# Reading a Binder Interface One Change at a Time: a Hymenobacter ASCH Domain Protein

The target is an ASCH domain-containing protein from the bacterium Hymenobacter, and the sequence here may be just one domain of it.

Target sequence: MKIPSEAAKPAIIHYSAQSGNACLPDLLDALQHALAGDLYWETQLQRVRQQSGATIHIGVFIEPYLQFILEGKKTLESRFSVNRTAPYRQVRDGDILLLKRSGGPIVGICCITHAWFHVLDPKTWSSLQSQYAQALCISDPAFWQEKQKANYASLMQVRYVRPITPTISFIKSDRRGWLALIQPEIPAQCL

The site is a mixed surface. V60, F61, I62, P64, Y65, I138 and F143 offer greasy and aromatic area. Around them sit acidic residues (E63, E77, D140, E146) and basic ones (R79, R101, K147, K172, R175, R176). A binder therefore has to cover hydrophobic ground while matching charges around it.

The binder is a 65-residue minibinder built from helices.

Starting binder sequence: QSPFANVSPEELRQLRRFERLYNRRYGGGKARRFSPSELYDKAYAHIDFFDAVMNSEDDEDLLRR

Here is the predicted structure of the unmutated complex.
């Protein structure tokens, strides 16, 4: 993979749990620059700037699954957890997902067009494996055995996948593989 | 699909480091050798841990929980 160090520097965004969503304006600026000229993504980013409660997620991905998403081969992502941690019940249809390479930068963007969630038991496990393994691009049954202790599943259909050039360095000390950056919701006084 | 067709020597070194740390954290005191395909699947199943490994060179801190 070619390193884009000679023509442009990637934007660098620092995240920490104590600063929370403070990085969001700089992240949106970097995304706007990288996506300039794309009407769909310009519209989506403008909506995020202007709407309380709008959410950008950052998911950590590894090869080969990241490349499958970027190529459009993988349109379904899943996350499994013991506890009710992100993304479980924290993703809404229309949310933006940034594709961050593990140990690396944000390399892509997509829209989560549909999200749904399961509380897992043995019947649900059998159903998820049989129904979704192909769409998840999971061929090894050992994956499902490794996740047998999970109590929660989040399933997210992704579309409008676009590589981001230049890439965006996202530096976090947080060990979580999924982060939600939420515009603060302004309480409604009267509807 | 062939994960090693697209894996640089640096990526392979990182996978083998992950293998060592995975064994220490999840292996119950046993050191197992995994195929590269198995390592990708284990990394995917433990993506928070894999990401922590990729972001730190401090093995002892990574194993602390």
């Amino acid at each position: 993979m070619k390193i884009p160090s000679e023509a442009a520097k990637p934007a660098i965004i620092h995240y920490s749990a104590q600063s929370g969503n403070a990085c969001l304006p700089d992240l949106l600026d970097a995304l706007q620059h990288a996506l300039a000229g794309d009407l769909y993504w310009e519209t989506q980013l403008q909506r995020v700037r202007q709407q309380s409660g709008a959410t950008i997620h950052i998911g950590v991905f590894i090869e080969p699954y990241l490349q499958f998403i970027l190529e459009g081969k993988k349109t379904l992502e899943s996350r499994f957890s013991v506890n009710r941690t992100a993304p479980y019940r924290q993703v809404r249809d229309g949310d933006i997902l940034l594709l961050k390479r593990s140990g690396g930068p944000i390399v892509g963007i997509c829209c989560i067009t549909h999200a749904w969630f399961h509380v897992l038991d043995p019947k649900t496990w059998s159903s998820l494996q049989s129904q979704y393994a192909q769409a998840l691009c999971i061929s090894d049954p050992a994956f499902w055995q490794e996740k047998q202790k999970a109590n929660y599943a989040s399933l997210m259909q992704v579309r409008y996948v676009r590589p981001i050039t230049p890439t965006i360095s996202f530096i976090k000390s947080d060990r979580r593989g999924w982060l939600a950056l939420i515009q603060p919701e302004i309480p409604a006084q009267c509807l | 699909q062939s994960p090693f067709a697209n894996v640089s020597p640096e990526e392979l070194r990182q996978l083998r480091r992950f293998e060592r740390l995975y064994n220490r954290r999840y292996g119950g005191g046993k050191a197992r050798r995994f195929s590269p395909s198995e390592l990708y699947d284990k990394a995917y199943a433990h993506i928070d841990f894999f990401d922590a490994v990729m972001n730190s060179e401090d093995d002892e801190d990574l194993l602390r929980r």

Every structure and every change in binding described here is computed by a model; none has been measured. The starting binder has no reliable predicted placement on the target, so it is the first reference, but one without contacts to read. Each candidate is compared with the reference of the moment, and replaces it only if predicted to bind better.

## Y44->F and M54->A

This candidate changes Y44, in the binder's second helix, and M54, in its third. Predicted affinity of the binder for the target, with the starting design as reference, decreases. The first change removes a hydroxyl and the second trims a long side chain to a methyl. Neither version gives a trustworthy pose, so contacts cannot explain the drop or divide it between the two. The reference stays.

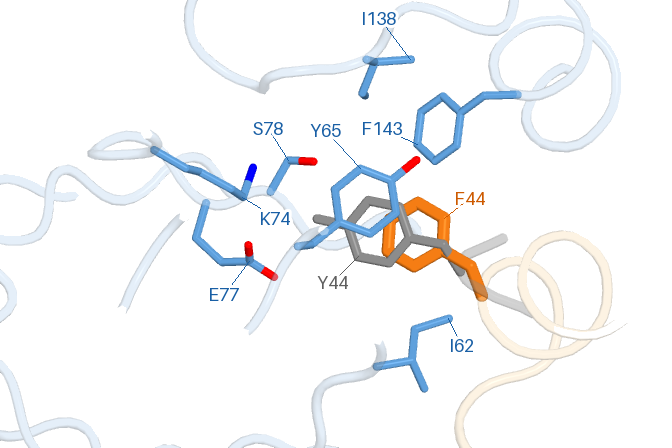
Y44->F on the binder, with the old side chain gray, the new one orange and target residues I62, Y65, K74, E77, S78, I138 and F143 blue. In every panel, a dashed line is a polar contact in that particular model; the description keeps to bonds found in a majority of the models.

## S2->A and N55->D

Here S2, in the binder's leading loop, loses its hydroxyl, and N55, in the third helix, gains a negative charge. Predicted effect on affinity: none to speak of. With no dependable pose before or after, the model cannot show whether either side chain meets the target. The reference is unchanged.

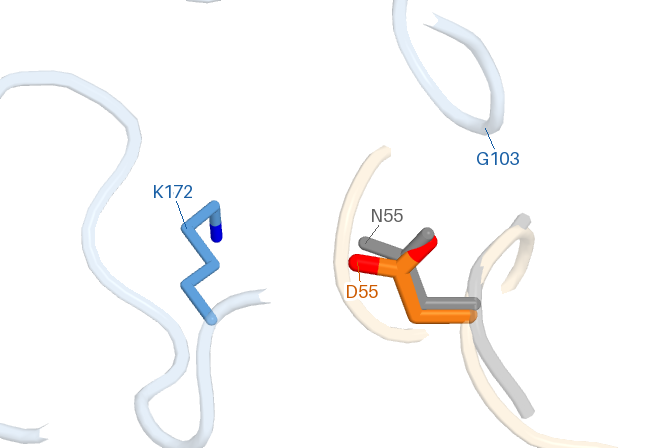
N55->D on the binder, shown with target residues G103 and K172.

## F50->R

F50, in the third helix, is swapped for arginine, trading a greasy ring for a long, positively charged chain. As a result, predicted affinity decreases. The site has several basic residues, so another positive charge may be unwelcome, but without a settled pose that is only a guess. The reference keeps F50.

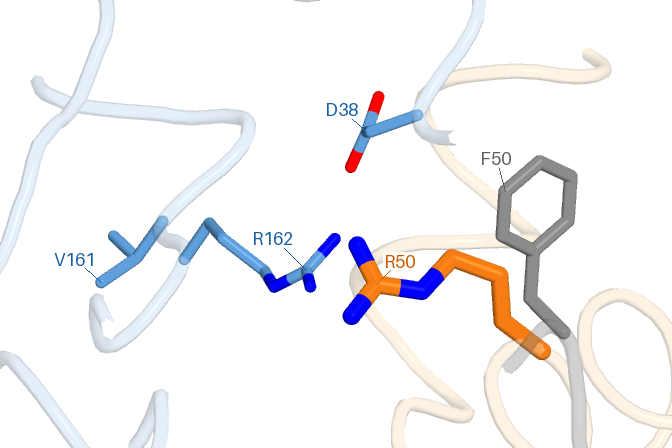
F50->R, with the old binder laid onto the new pose, near target residues D38, V161 and R162.

## D41->S

D41, in the second helix, becomes serine: smaller, still polar, no longer charged. When this change enters the reference, predicted binding is greatly improved. A confident pose now appears, with S41 resting against the target's D140, A142 and F143. Aspartate there would place one negative charge near another, at D140, so relief of repulsion is a plausible reason. This candidate becomes the reference, and S41 is carried forward.

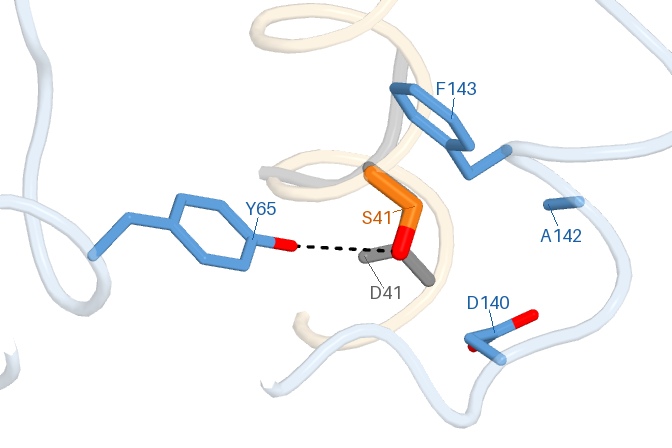
D41->S on the binder, beside target residues Y65, D140, A142 and F143.

## Y40->T and A45->V

Both positions are in the second helix. Y40 leans on the target's E63 and P64; A45 touches F143, E146 and K147, and its backbone hydrogen-bonds to K147. Predicted affinity for the target, relative to the reference, decreases with this pair. T40 only grazes its neighbors, while V45 keeps its side-chain contacts but loses the backbone bond. Threonine's smaller surface may contribute, though the two effects cannot be separated. The reference stays.

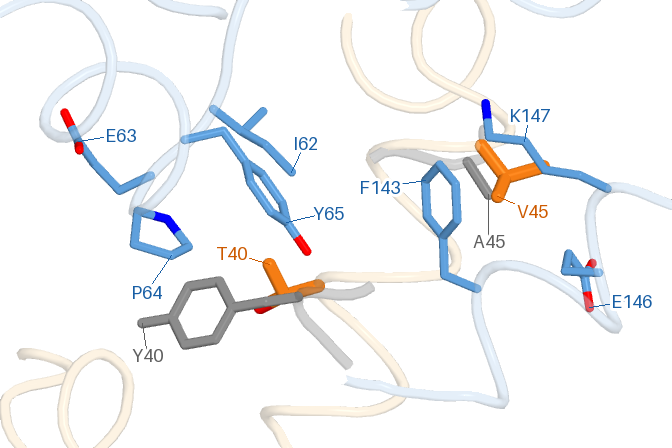
Y40->T and A45->V on the binder, with target residues I62, E63, P64, Y65, F143, E146 and K147.

## Y44->D

In the reference, Y44 nestles among the target's I62, Y65, I138 and F143 and hydrogen-bonds to E77. This candidate puts aspartate there. Predicted effect on affinity: strongly detrimental. D44 gains a salt bridge with K147 but gives up all of those earlier contacts, and the binder's Y22 loses its hold on E146. A small charged group probably cannot replace an aromatic ring in greasy surroundings. Y44 remains in the reference.

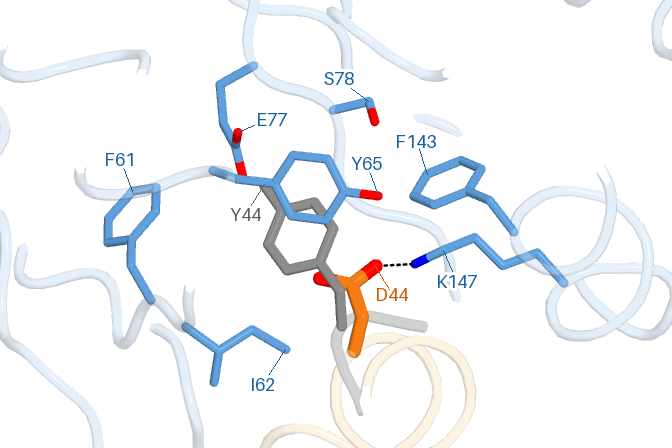
Y44->D on the binder, with target residues F61, I62, Y65, E77, S78, F143 and K147.

## S41->T

Threonine adds one methyl to S41 and keeps the hydroxyl. As a result of this change, predicted affinity holds about level. T41 still rests against D140, A142 and F143 and adds a hydrogen bond to D140, while the binder's S37 loses its own bond to D140 and Y40 comes away from E63 and P64. The two side chains are alike in size and polarity, which fits the small effect. The reference keeps S41.

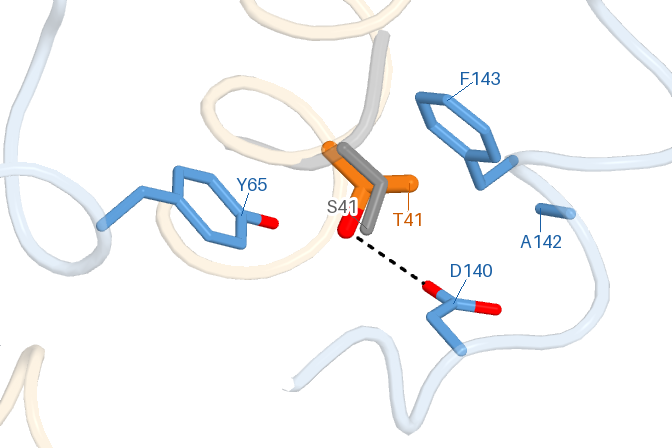
S41->T on the binder, beside target residues Y65, D140, A142 and F143.

## E38->R and Y44->N

E38, in the second helix, lies against the target's A142, and Y44 fills its greasy, aromatic surroundings. With arginine and asparagine in their places, predicted binding is greatly weakened, and the model no longer finds a reliable pose. Asparagine has no aromatic ring, a likely handicap, but the charge reversal at 38 came along with it, so the blame cannot be assigned. The reference stands.

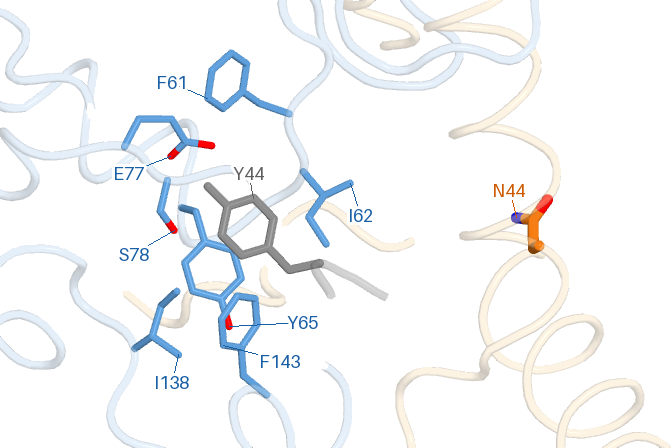
Y44->N, with the variant laid onto the earlier design's pose, near target residues F61, I62, Y65, E77, S78, I138 and F143.

## E38->D and A43->G

This candidate shortens E38 while keeping its charge, and strips the methyl from A43, which merely brushes the target's I62. Predicted affinity, against the same reference, decreases greatly. The pose becomes unreliable. Both changes remove bulk from the second helix, but contacts this modest do not account for so large a loss. The reference stays as it was.

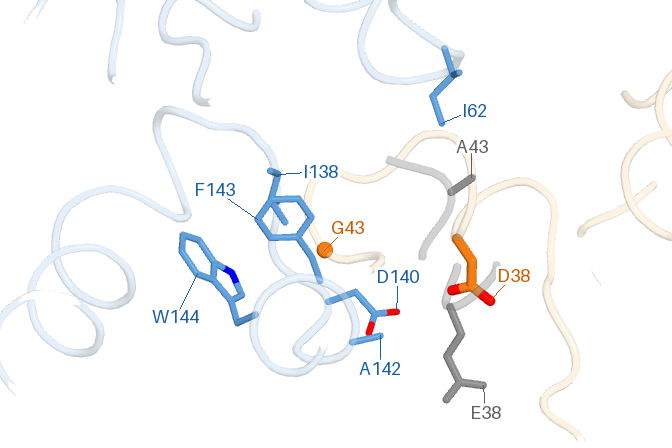
E38->D and A43->G, with the variant laid onto the earlier design's pose, near target residues I62, I138, D140, A142, F143 and W144.

## S41->L and D51->N

Leucine replaces S41, and asparagine replaces D51, a third-helix residue that touches V60, forms a salt bridge with K172 and hydrogen-bonds to S102 and the backbone of G103. Predicted effect on affinity: strongly detrimental. The pose shifts. L41 keeps its three neighbors, while N51 trades its earlier polar partners for the backbones of R175 and R176. Losing the charge that pairs with K172 is a plausible cost, but leucine's share is unknown. The reference retains both original residues.

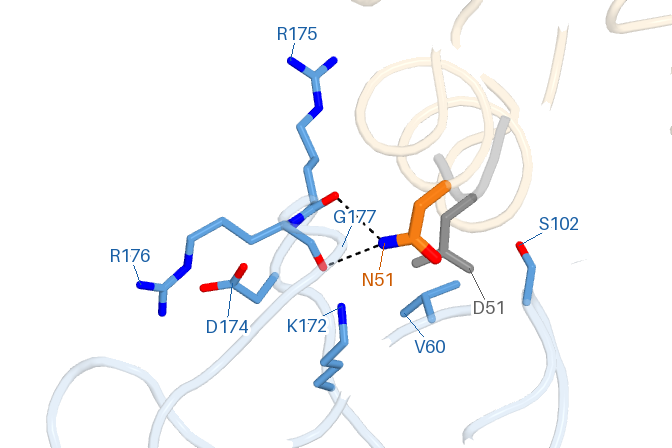
D51->N on the binder, with target residues V60, S102, K172, D174, R175, R176 and G177.

## Y40->F and M54->F

Y40 loses its hydroxyl, and M54, which just reaches the target's S102 and G103, becomes a ring. As a result of this pair, predicted affinity increases. F40 keeps P64 but leaves E63; F54 now sits firmly against S102 and G103. Elsewhere the binder's E11 forms a salt bridge with R101, and N6 bonds to R101 through its backbone. The larger aromatic surface at 54 may help, though the changes were not tested apart. This candidate is the new reference, with F40 and F54.

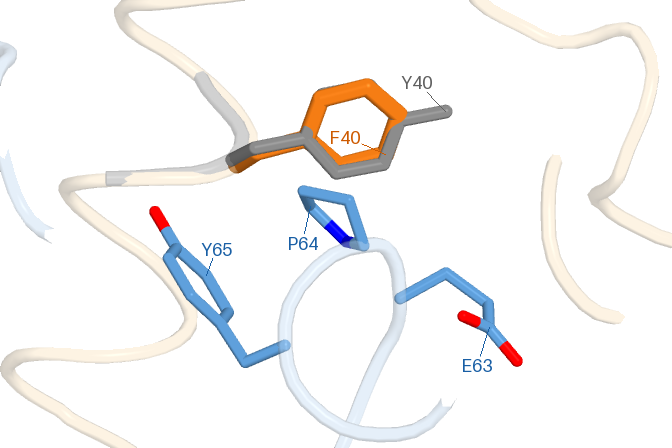
Y40->F on the binder, beside target residues E63, P64 and Y65.

## F40->Y

This change restores the hydroxyl at position 40 and leaves F54 in place. When it enters the reference, predicted binding is greatly weakened. Y40 slips off P64 to skim I62, E63 and Y65, and N6 loses its backbone bond to R101. Since one hydroxyl is the whole difference, the added polarity seems poorly suited here. The reference keeps F40.

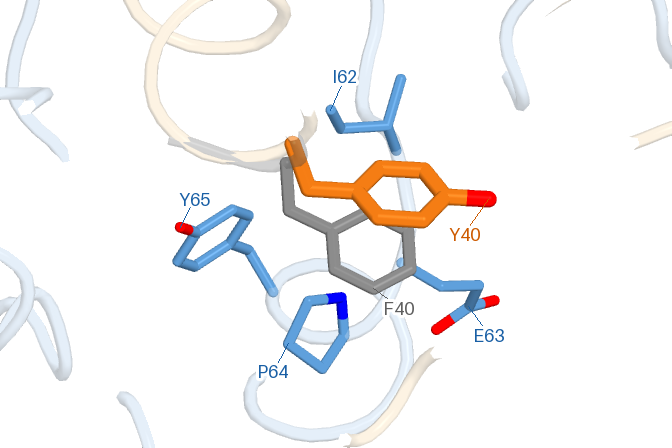
F40->Y on the binder, with target residues I62, E63, P64 and Y65.

## D51->A

Alanine now replaces D51 alone. Predicted affinity for the target, relative to the reference, decreases greatly. A51 still touches V60, but the hydrogen bond to S102 and the salt bridge with K172 are gone. Alanine can supply neither, so the lost charge and polarity are the likely reason. D51 stays in the reference.

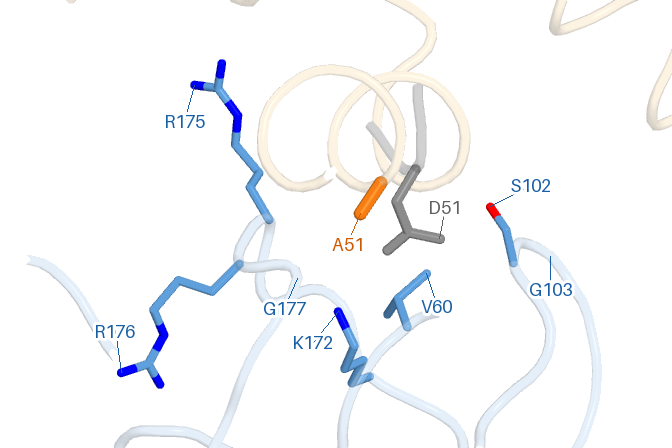
D51->A on the binder, with target residues V60, S102, G103, K172, R175, R176 and G177.

## Y22->I

Y22, in the first helix, lies against the target's E146 and hydrogen-bonds to it. This candidate places isoleucine there. Predicted effect on affinity: strongly detrimental. I22 holds no steady contact with the target, and N6 again loses R101. A purely greasy side chain has no way to hydrogen-bond to E146, which probably matters. The reference keeps Y22.

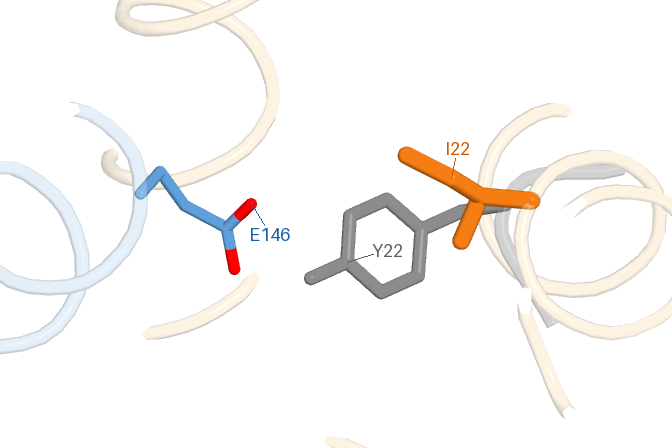
Y22->I on the binder, beside target residue E146.

## Y22->R and Y44->K

Two tyrosines give way to positively charged chains. As a result, predicted affinity decreases greatly, and no reliable pose remains. Arginine might have been expected to suit the acidic E146, but lysine also takes away the ring at 44, so the pair says little about R22 by itself. The reference is untouched.

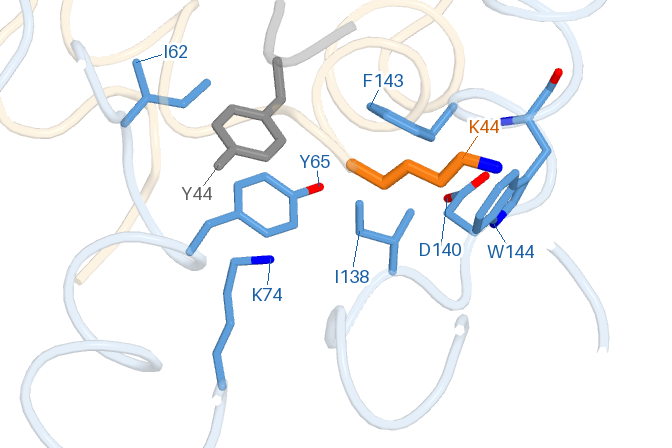
Y44->K, with the variant laid onto the earlier design's pose, near target residues I62, Y65, K74, I138, D140, F143 and W144.

## F40->A

Position 40 now shrinks from a ring to a methyl. When this change enters the reference, predicted binding is improved. A40 only skims I62, E63, P64 and Y65, but the binder's P3 moves against P64 and S41 gains a hydrogen bond to Y65. A smaller side chain may leave room for these neighbors. This candidate becomes the reference, carrying A40, S41 and F54.

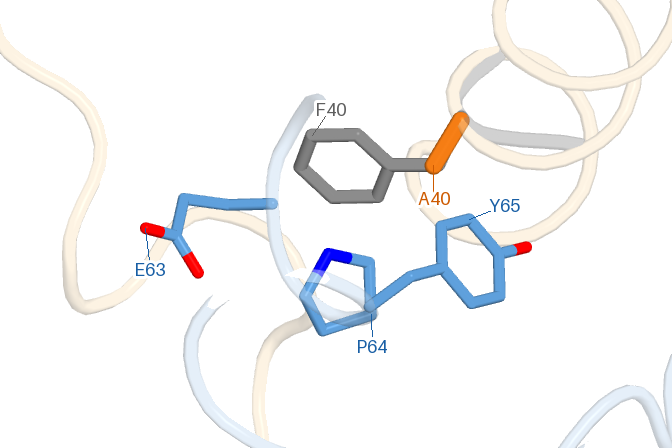
F40->A on the binder, beside target residues E63, P64 and Y65.

## D48->Q

D48, in the third helix, rests against the target's R176 and hydrogen-bonds to the backbone of G177. Glutamine is longer and uncharged. Predicted affinity, with the current reference for comparison, decreases greatly. Q48 makes only glancing contact, N6 loses E63 and R101, and F54 loses S102. Near R175 and R176, a missing negative charge is a plausible cause. The reference keeps D48.

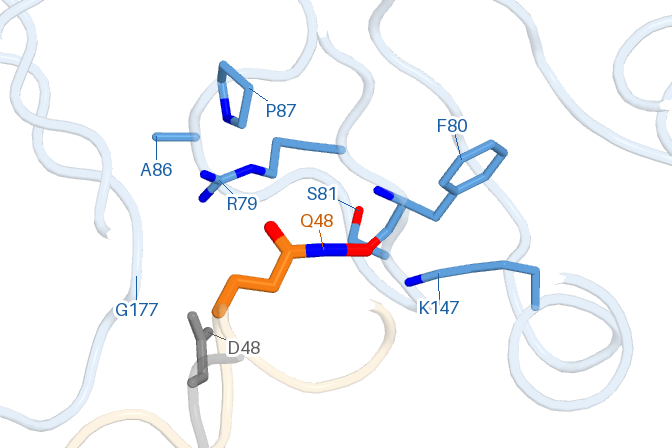
D48->Q on the binder, with target residues R79, F80, S81, A86, P87, K147 and G177.

## E11->Q

E11, in the first helix, forms a salt bridge with the target's R101. Glutamine is similar in size but neutral. Predicted effect on affinity: detrimental. Q11 merely skims I62 and E63, and N6 loses its contacts with E63 and R101. The lost charge pairing is the simplest explanation. E11 stays.

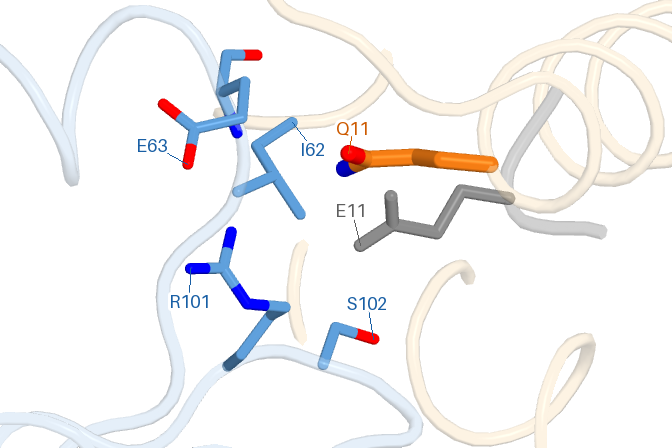
E11->Q on the binder, with target residues I62, E63, R101 and S102.

## The best design

The best predicted binder is the candidate that introduced F40->A. It differs from the start at three positions, A40, S41 and F54, and is predicted to bind far better.

Final binder sequence: QSPFANVSPEELRQLRRFERLYNRRYGGGKARRFSPSELASKAYAHIDFFDAVFNSEDDEDLLRR

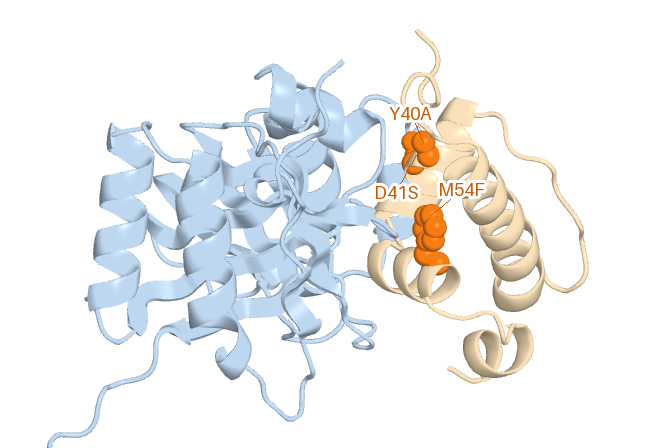
The whole final complex, target pale blue and binder pale orange, with the side chains that differ from the start as orange spheres.

## What this target wants from a binder

The predictions favor an aromatic side chain with a hydroxyl at 44, set among F61, I62, Y65, I138 and F143 and bonded to E77. Aspartate alone fails there; phenylalanine, asparagine and lysine also fared badly, but always alongside another change. Tyrosine is favored at 22 too, where it meets E146 and isoleucine does not serve.

Negative charge is favored at three places facing basic residues: D51 toward K172, D48 beside R176, and E11 toward R101. Each neutral replacement tested alone is predicted to cost affinity, most heavily at 48 and 51.

At 41, near the acidic D140, a small hydroxyl side chain is favored. Serine and threonine are about equal, aspartate is much worse, and leucine was tried only with another change. At 40, small is best: alanine beats phenylalanine, which beats tyrosine. At 54, phenylalanine against S102 and G103 looks promising, but it arrived together with a change at 40.

What to avoid, then, is losing the ring at 44, neutralizing the acids that face K172, R176 and R101, or placing an acid beside D140. Other modelled contacts, such as K42 with E146 and D61 with R175, were never tested by changing them, so their importance remains open.